# DUF3253 domain-containing protein (Camelimonas): nanobody interface

The target is a DUF3253 domain-containing protein from Camelimonas, and the sequence may be one domain of it. The binder is a nanobody (VHH) of 125 residues. Numbers run sequentially along each chain and are not an antibody numbering scheme.

Target: MQRRRGVGVHLGLEEAARALLRAAGEGELVDPAVIARAVGGEKPEGWGPLMQPLRLALVKLAHDGSVIIYRKGTPADPDTFRGLYKVGRGPNFDVWEI

Starting nanobody: QVQLQESGGGTVQPGGSLKLSCSAAPETFIFIDAVGWFRQAPGQEREFVAGITLGNGRTYYADSVKGRFTISRDNAMNAVYLQMNSVKAEDTAVYYCAAFVGNRGRIRPENADYWGQGTQVTVSS

The predicted pose of the binder on its target:
Amino acid sequence: MQRRRGVGVHLGLEEAARALLRAAGEGELVDPAVIARAVGGEKPEGWGPLMQPLRLALVKLAHDGSVIIYRKGTPADPDTFRGLYKVGRGPNFDVWEI
Amino acid sequence: QVQLQESGGGTVQPGGSLKLSCSAAPETFIFIDAVGWFRQAPGQEREFVAGITLGNGRTYYADSVKGRFTISRDNAMNAVYLQMNSVKAEDTAVYYCAAFVGNRGRIRPENADYWGQGTQVTVSS
């Protein structure tokens, strides 16, 4: 985890995904383009290039159980899914200990 | 620069109540995954008091405060609160809030990403 360095905190794609899933609420699915726009802005030249790195970040989160990738409303295999998808909270989304 | 702001500290009589607040700017708060309250009395190590996850709202309490203190969140106000009831002299300390970022971890001082400046709570008769 990278320590914050002051003004203008720039959080990565994983952090944005978690924040938007948190805002959407338990059981809700989020469109990856919404996550990309939250990081890259509303203009396509800002968010469009983020779609592939975001997909990789979401697959990583799916492998640790933090998120679930959904195709047509059904959980999909993060290693083989193709086409349009959404992301939801996984069983390990909020795992903290003392 | 301080990223978290504590408020609500002060002097309270034994058996009384006090409510502490921990807040952050909206652009910081939306990325926080968990918040912990810690306290430090003179000559003591900083100790865990209570914690809450901001996703599912799961709460944790030190045995010494369980049943007396309640941690809560108000995501709309970008804040976490510690309601301290039935306070005792042993609750006298500087109270710190700390924020944790990531999908998992331990709510411990060495893992905190942001700290508040602390607020003094004094329980005196």

No binding was measured: the structures and the outcomes below are all computed by a structure prediction model.

## The site

The target offers two kinds of surface. One is helical, with the positive residues R18 and R22 close to L11, E15 and A19. The other is the stretch from F93 to I98, where W96 is the most heavily used residue.

In the starting nanobody, CDR1 covers the helical side: F31 sits against L11, E15 and A19, while D33 forms salt bridges with R18 and R22 and also touches W96. CDR2 works along the tail, with T53 and N56 at D94 and Y60 at W96 and I98. CDR3 reaches both surfaces. F100 and I107 lie against W96, N103 hydrogen-bonds to D64 and S66, R104 to the backbone of D64, and R106 forms a salt bridge with E97.

Each trial below is compared with the baseline, meaning the best design so far.

## Trial 1: R106H

R106H is likely, relative to the baseline, neutral for binding the target. In the baseline, binder R106 in CDR3 forms a salt bridge with target E97. The modelled H106 replaces it with a hydrogen bond to E97 and rests against the same residue. Histidine is still a polar partner for an acid, which may be why little changes. The starting design remains the baseline.

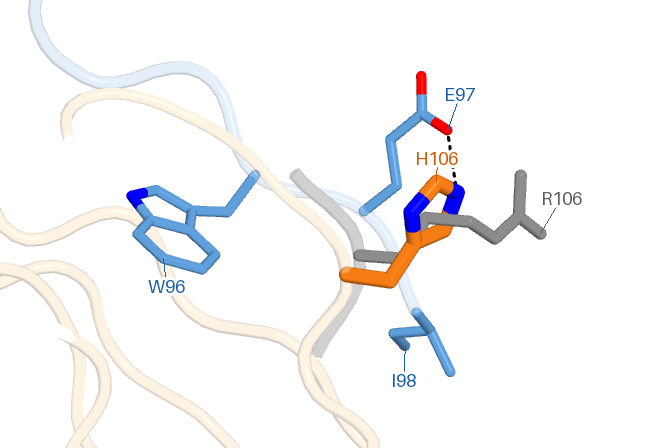
R106H near target residues W96, E97 and I98, with the old side chain in gray, the new one in orange and the target in blue. The close-ups each come from a single predicted structure, whose polar contacts are dashed; only those that persist from model to model count as bonds in the text.

## Trial 2: N103S

In simulations of the complex, the N103S variant is predicted to bind about as favorably as the baseline. N103 in CDR3 hydrogen-bonds to target D64 and S66. The shorter S103 loses both bonds and lies against R18 instead. The new contact may make up for the lost ones, though the model does not show this directly. The baseline is unchanged.

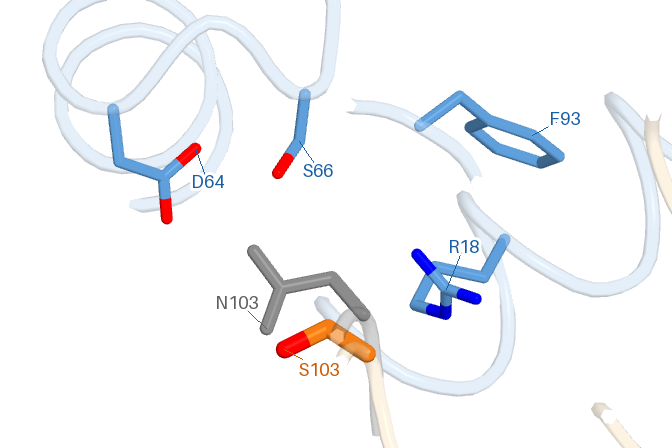
N103S near target residues R18, D64, S66 and F93.

## Trial 3: F31Y and F100R

The F31Y and F100R pair is predicted to hurt binding, and by a large margin. F31 in CDR1 packs against L11, E15 and A19 of the target helices, and F100 in CDR3 packs against W96. The model places neither Y31 nor R100 with confidence, so there are no new contacts to read. A plausible reason is that both mutations put polar groups where the baseline has purely hydrophobic rings, but the pair cannot be split into separate effects. The starting design stays as the baseline.

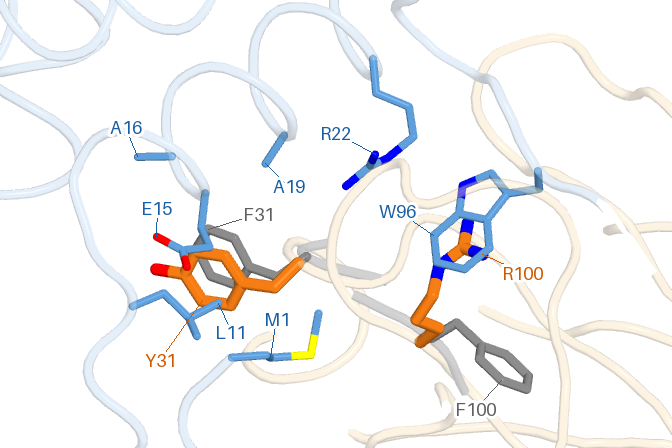
F31Y and F100R laid onto the earlier design's pose, near target residues M1, L11, E15, A16, A19, R22 and W96.

## Trial 4: R104L and D113I

The verdict on R104L with D113I is reduced binding, as predicted. The side chain of R104 in CDR3 hydrogen-bonds to the backbone of target D64, while D113, near the end of CDR3, only grazes R3. Neither replacement gets a reliable position in the model. Leucine cannot make the hydrogen bond that arginine makes, which may account for part of the loss, but D113I could contribute too. Neither mutation is carried forward.

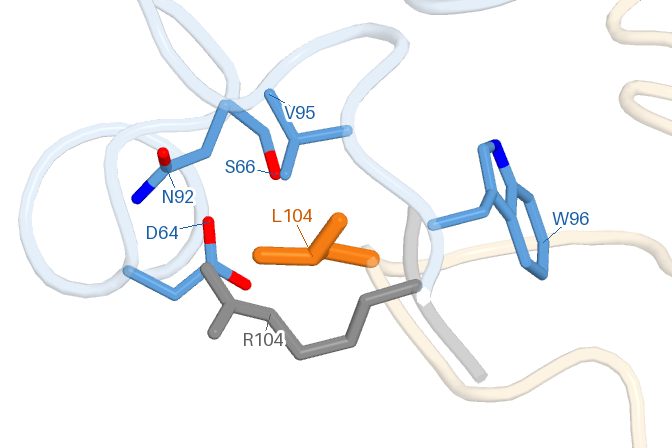
R104L near target residues D64, S66, N92, V95 and W96.

## Trial 5: V101F

V101F is likely, relative to the baseline, neutral for binding the target. V101 in CDR3 has only marginal contact with target E15 and W96, and F101 has only marginal contact with W96. The larger ring finds no real packing surface in the model, which fits the flat result. The baseline is still the starting design.

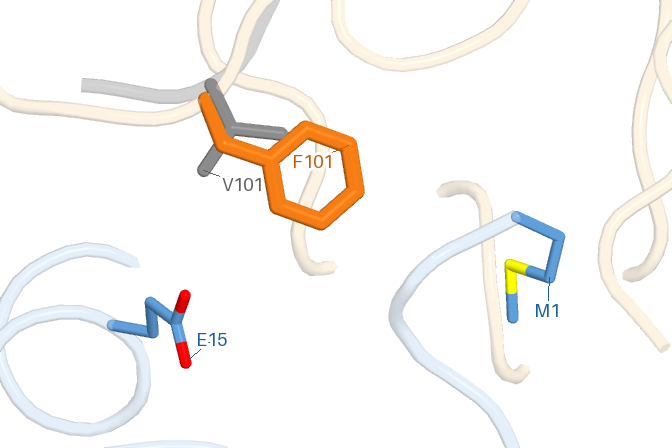
V101F near target residues M1 and E15.

## Trial 6: D33E

In simulations of the complex, the D33E variant is expected to bind about as favorably as the baseline. D33 in CDR1 forms salt bridges with target R18 and R22 and touches W96, and E33 keeps all of these contacts. The likely reason is simple: the negative charge is preserved, and the extra length is tolerated. The baseline does not change.

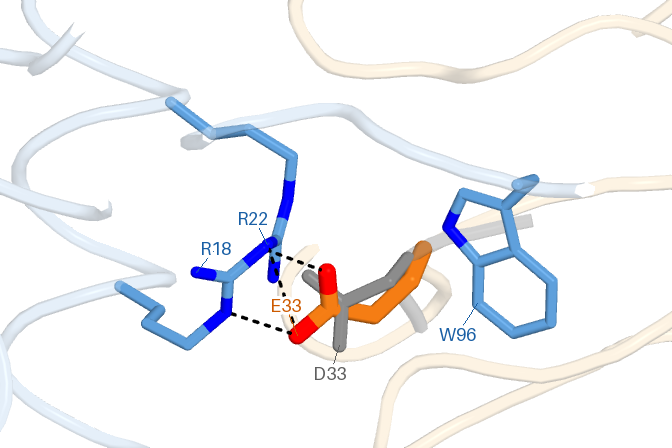
D33E near target residues R18, R22 and W96.

## Trial 7: R104F and R108E

The change to F104 and E108 is predicted to hurt binding. In the baseline, the side chain of R104 hydrogen-bonds to the backbone of D64, and R108, also in CDR3, packs on I98. Neither new side chain is placed with confidence. Phenylalanine cannot replace the hydrogen bond, and R108E reverses a charge, so either mutation could be responsible. The starting design is kept.

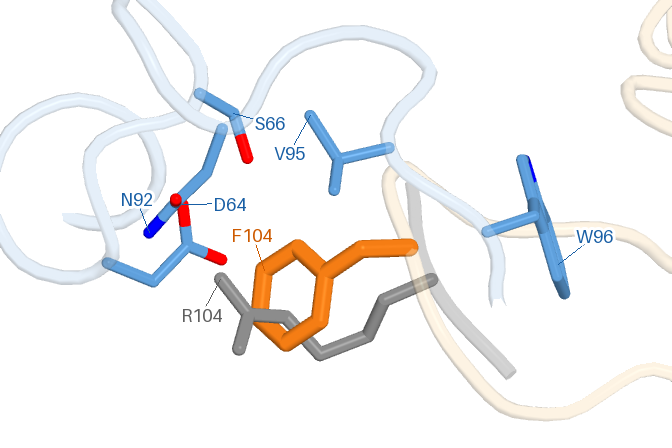
R104F near target residues D64, S66, N92, V95 and W96.

## Trial 8: D33N and G102R

The verdict on D33N with G102R is strongly reduced binding, again a prediction. D33 holds the salt bridges to R18 and R22, and G102 in CDR3 lightly touches R18 and W96. The model is unsure where N33 and R102 go. Charge offers a reasonable explanation: one mutation removes a negative charge beside two target arginines, and the other adds a positive charge near R18. The trial does not show which matters more. The baseline stays put.

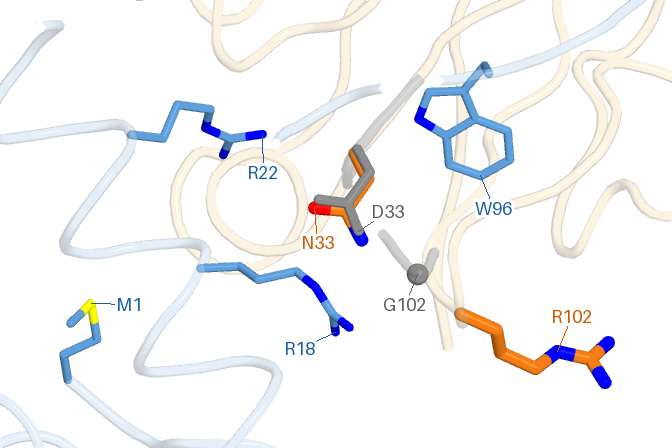
D33N and G102R near target residues M1, R18, R22 and W96.

## Trial 9: D113T

D113T is likely, relative to the baseline, beneficial for binding the target. D113 barely reaches target R3, and T113 has no steady contact with the target at all. The contacts therefore do not explain the predicted gain. D113T is carried forward, and the baseline is now the starting design plus this mutation.

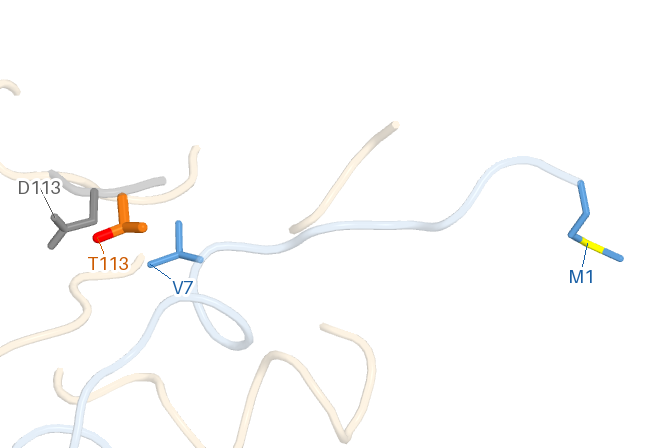
D113T near target residues M1 and V7.

## Trial 10: F31W and V101M

In simulations of the complex, the F31W and V101M variant is predicted to bind more favorably than the baseline. In this baseline F31 packs on L11 and A19, and W31 packs on E15, A16 and A19. V101 has no steady contact, while M101 just brushes W96. Elsewhere, D33 gains packing on R18, and the side chain of R58 in CDR2 gains a hydrogen bond to the backbone of D94 and packing on V95. Tryptophan's larger aromatic surface may suit the helices, but the gain belongs to the pair. Both mutations join D113T in the baseline.

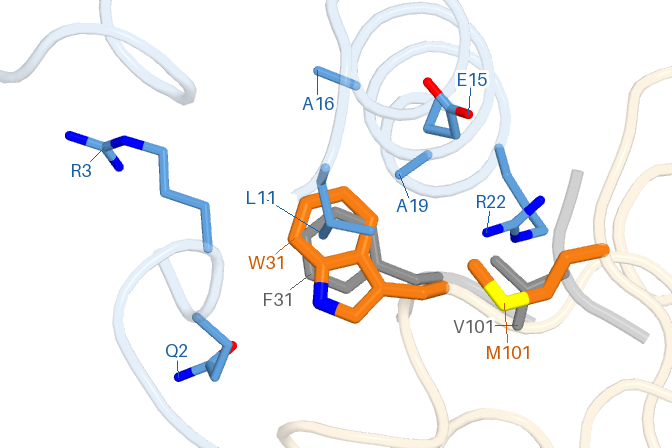
F31W and V101M near target residues Q2, R3, L11, E15, A16, A19 and R22.

## Trial 11: N103H

The N103H change is predicted to hurt binding. In the current baseline, N103 packs on L61, hydrogen-bonds to D64 and S66 through its side chain, and bonds to R18 through its backbone. H103 keeps only a slight touch on R18. Backbone hydrogen bonds from G55 to D94 and from G102 to R18 also disappear, as does R58's packing on V95. Serine at 103 is predicted neutral in the earlier background despite losing the D64 and S66 bonds, so the bulk of the histidine ring may be part of the problem. The baseline keeps N103.

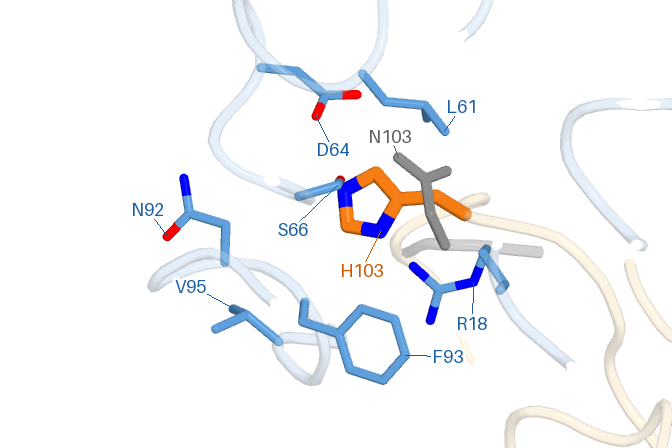
N103H near target residues R18, L61, D64, S66, N92, F93 and V95.

## Trial 12: G57Y

The verdict on G57Y is reduced binding in the model. G57 in CDR2 scarcely meets target D94, and Y57 does no better. Meanwhile, nearby R58 loses its packing on V95. A large side chain that gains no contact of its own may disturb its neighbor, though this is only an inference. G57 stays in the baseline.

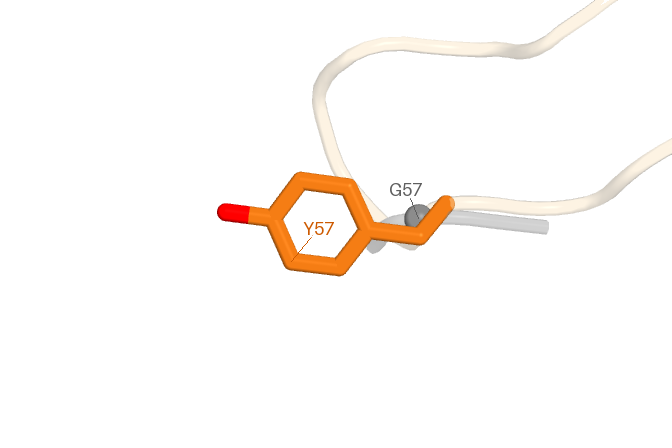
G57Y, with no target residue close enough to be drawn.

## Trial 13: D33E and I107A

D33E with I107A is likely, relative to the baseline, detrimental to binding the target. E33 keeps the salt bridges to R18 and R22 but loses D33's packing on W96. A107 keeps the backbone pairing with E97 and touches both W96 and I98. Around them, R104 gains a hydrogen bond to S66 but comes close to the like-charged R18, and hydrogen bonds from R58 to D94, G102 to R18 and N103 to D64 are lost. Alanine offers less hydrophobic surface than isoleucine, a possible cause. D33E alone is predicted neutral in the starting design, but the background differs here, so the blame stays shared. The baseline is unchanged.

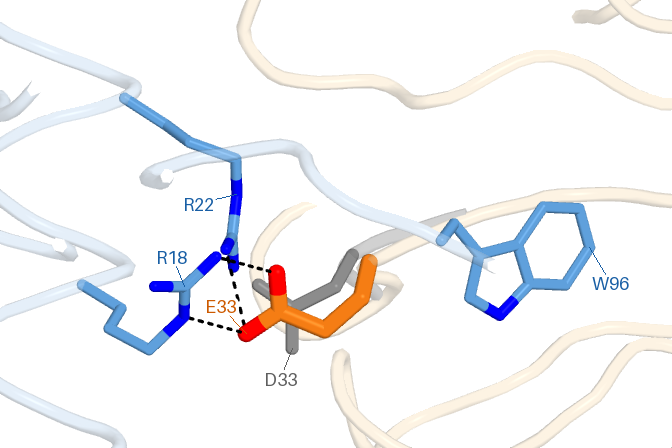
D33E near target residues R18, R22 and W96.

## Trial 14: I30T and D33Y

In simulations of the complex, the I30T and D33Y variant is predicted to bind far less favorably than the baseline. I30 in CDR1 hydrogen-bonds to R22 through its backbone, and D33 forms the salt bridges to R18 and R22. The model commits to no position for either T30 or Y33. Tyrosine lacks the negative charge that aspartate presents to the two arginines, which is a likely factor, but I30T is not tested separately. Neither mutation is kept.

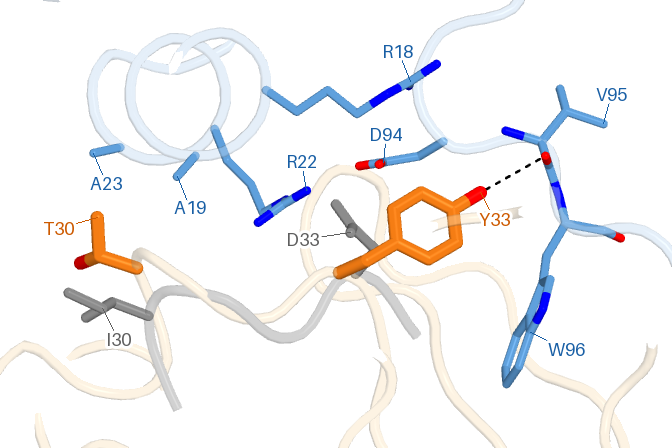
I30T and D33Y near target residues R18, A19, R22, A23, D94, V95 and W96.

## Trial 15: G102E

The G102E change is predicted to help binding. G102 hydrogen-bonds to R18 through its backbone. E102 gives up that bond and packs on W96. In addition, the side chain of N56 gains a hydrogen bond to the backbone of F93, and R104 packs on N92. A negative charge in the neighborhood of R18 may also be favorable, although the model shows no salt bridge between them. G102E joins F31W, V101M and D113T in the baseline.

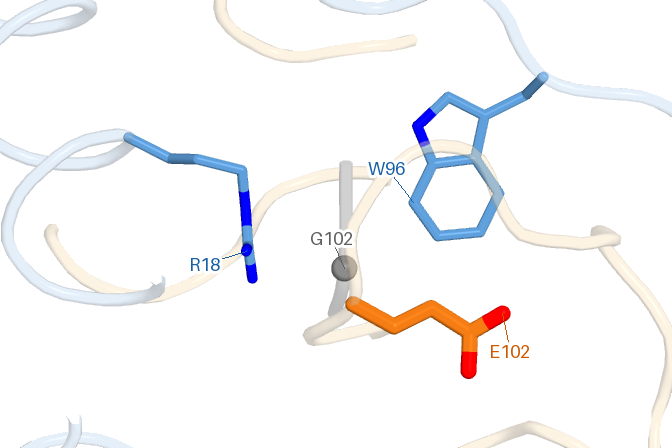
G102E near target residues R18 and W96.

## Trial 16: E102R and N103H

The verdict on E102R with N103H is strongly reduced binding, as computed. R102 packs on R18 and W96, and its side chain hydrogen-bonds to the backbone of N92 and V95, but it also sits close to the like-charged R18. H103 trades N103's contacts with R18, L61, D64 and S66 for a hydrogen bond and packing on E15. W31 gains contact with L11 and I107 with I98, while N56, R58 and R104 lose contacts with F93, V95 and N92. Repulsion between R102 and R18 is a plausible cause, shared with the change at 103. The baseline keeps E102 and N103.

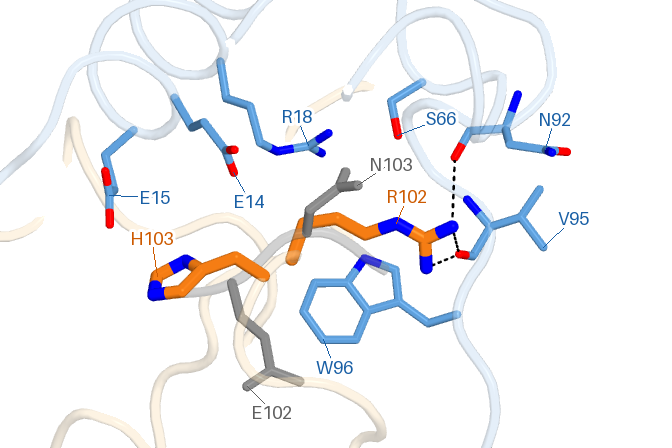
E102R and N103H near target residues E14, E15, R18, S66, N92, V95 and W96.

## Trial 17: F100Y and E102R

F100Y with E102R is likely, relative to the baseline, strongly detrimental to binding the target. Both Y100 and R102 still pack on W96, as F100 and E102 do. The recorded losses lie elsewhere: W31 shifts from E15 and A16 toward L11, and R58 no longer hydrogen-bonds to the backbone of D94. Replacing a negative side chain with a positive one near R18 may again be unfavorable, but these contacts do not settle the matter, and F100Y may contribute. The baseline stands.

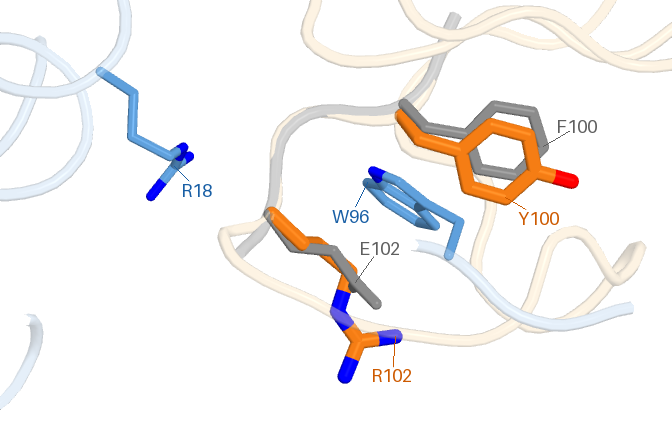
F100Y and E102R near target residues R18 and W96.

## The final design

The best design carries F31W, V101M, G102E and D113T. It is predicted to bind far better than the starting nanobody, and the model is confident in its interface.

Final nanobody: QVQLQESGGGTVQPGGSLKLSCSAAPETFIWIDAVGWFRQAPGQEREFVAGITLGNGRTYYADSVKGRFTISRDNAMNAVYLQMNSVKAEDTAVYYCAAFMENRGRIRPENATYWGQGTQVTVSS

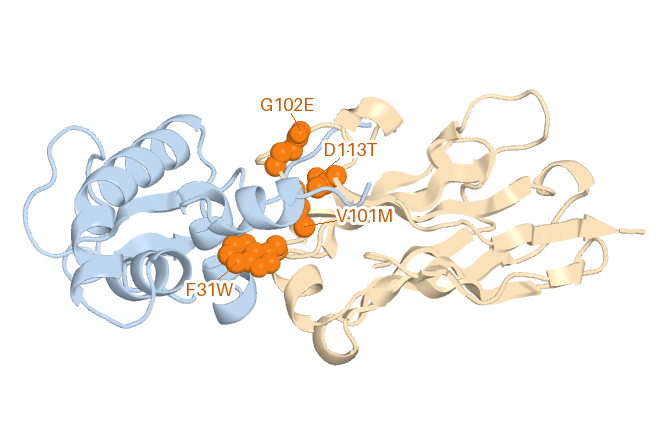
The whole final complex, with the target in pale blue, the binder in pale orange, and the side chains that differ from the start as orange spheres.

## What this target wants from a binder

The predictions favor negative charge facing R18 and R22. At binder position 33, aspartate makes the salt bridges, and glutamate is an equal substitute when tested alone in the starting design. Asparagine and tyrosine appear only in pairs that do much worse. At position 102, glutamate improves on glycine by itself, whereas arginine features in three pairs with large losses. Each of those pairs has a second mutation, so the case against arginine is strong but not isolated.

They also favor broad hydrophobic contact. Tryptophan at 31 suits the E15, A16 and A19 surface, with credit shared with V101M. F100 and I107 lie against W96, and their replacements appear only in losing pairs, so keeping them is the cautious choice.

Polar CDR3 positions need more individual judgment. Asparagine at 103 is a sound choice, serine is tolerated in the starting design, and histidine is best avoided. Arginine at 104 looks worth keeping, since leucine and phenylalanine both appear in weaker pairs. At 106, arginine or histidine can serve E97.

In CDR2, G57 is better left as glycine than changed to tyrosine. T53, N56, R58 and Y60 supply many of the contacts along F93 to I98, but no trial changes them, so their importance is inferred from the model alone. Threonine at 113 is favored for reasons the contacts do not reveal, a reminder that a mutation predicted to help need not touch the target.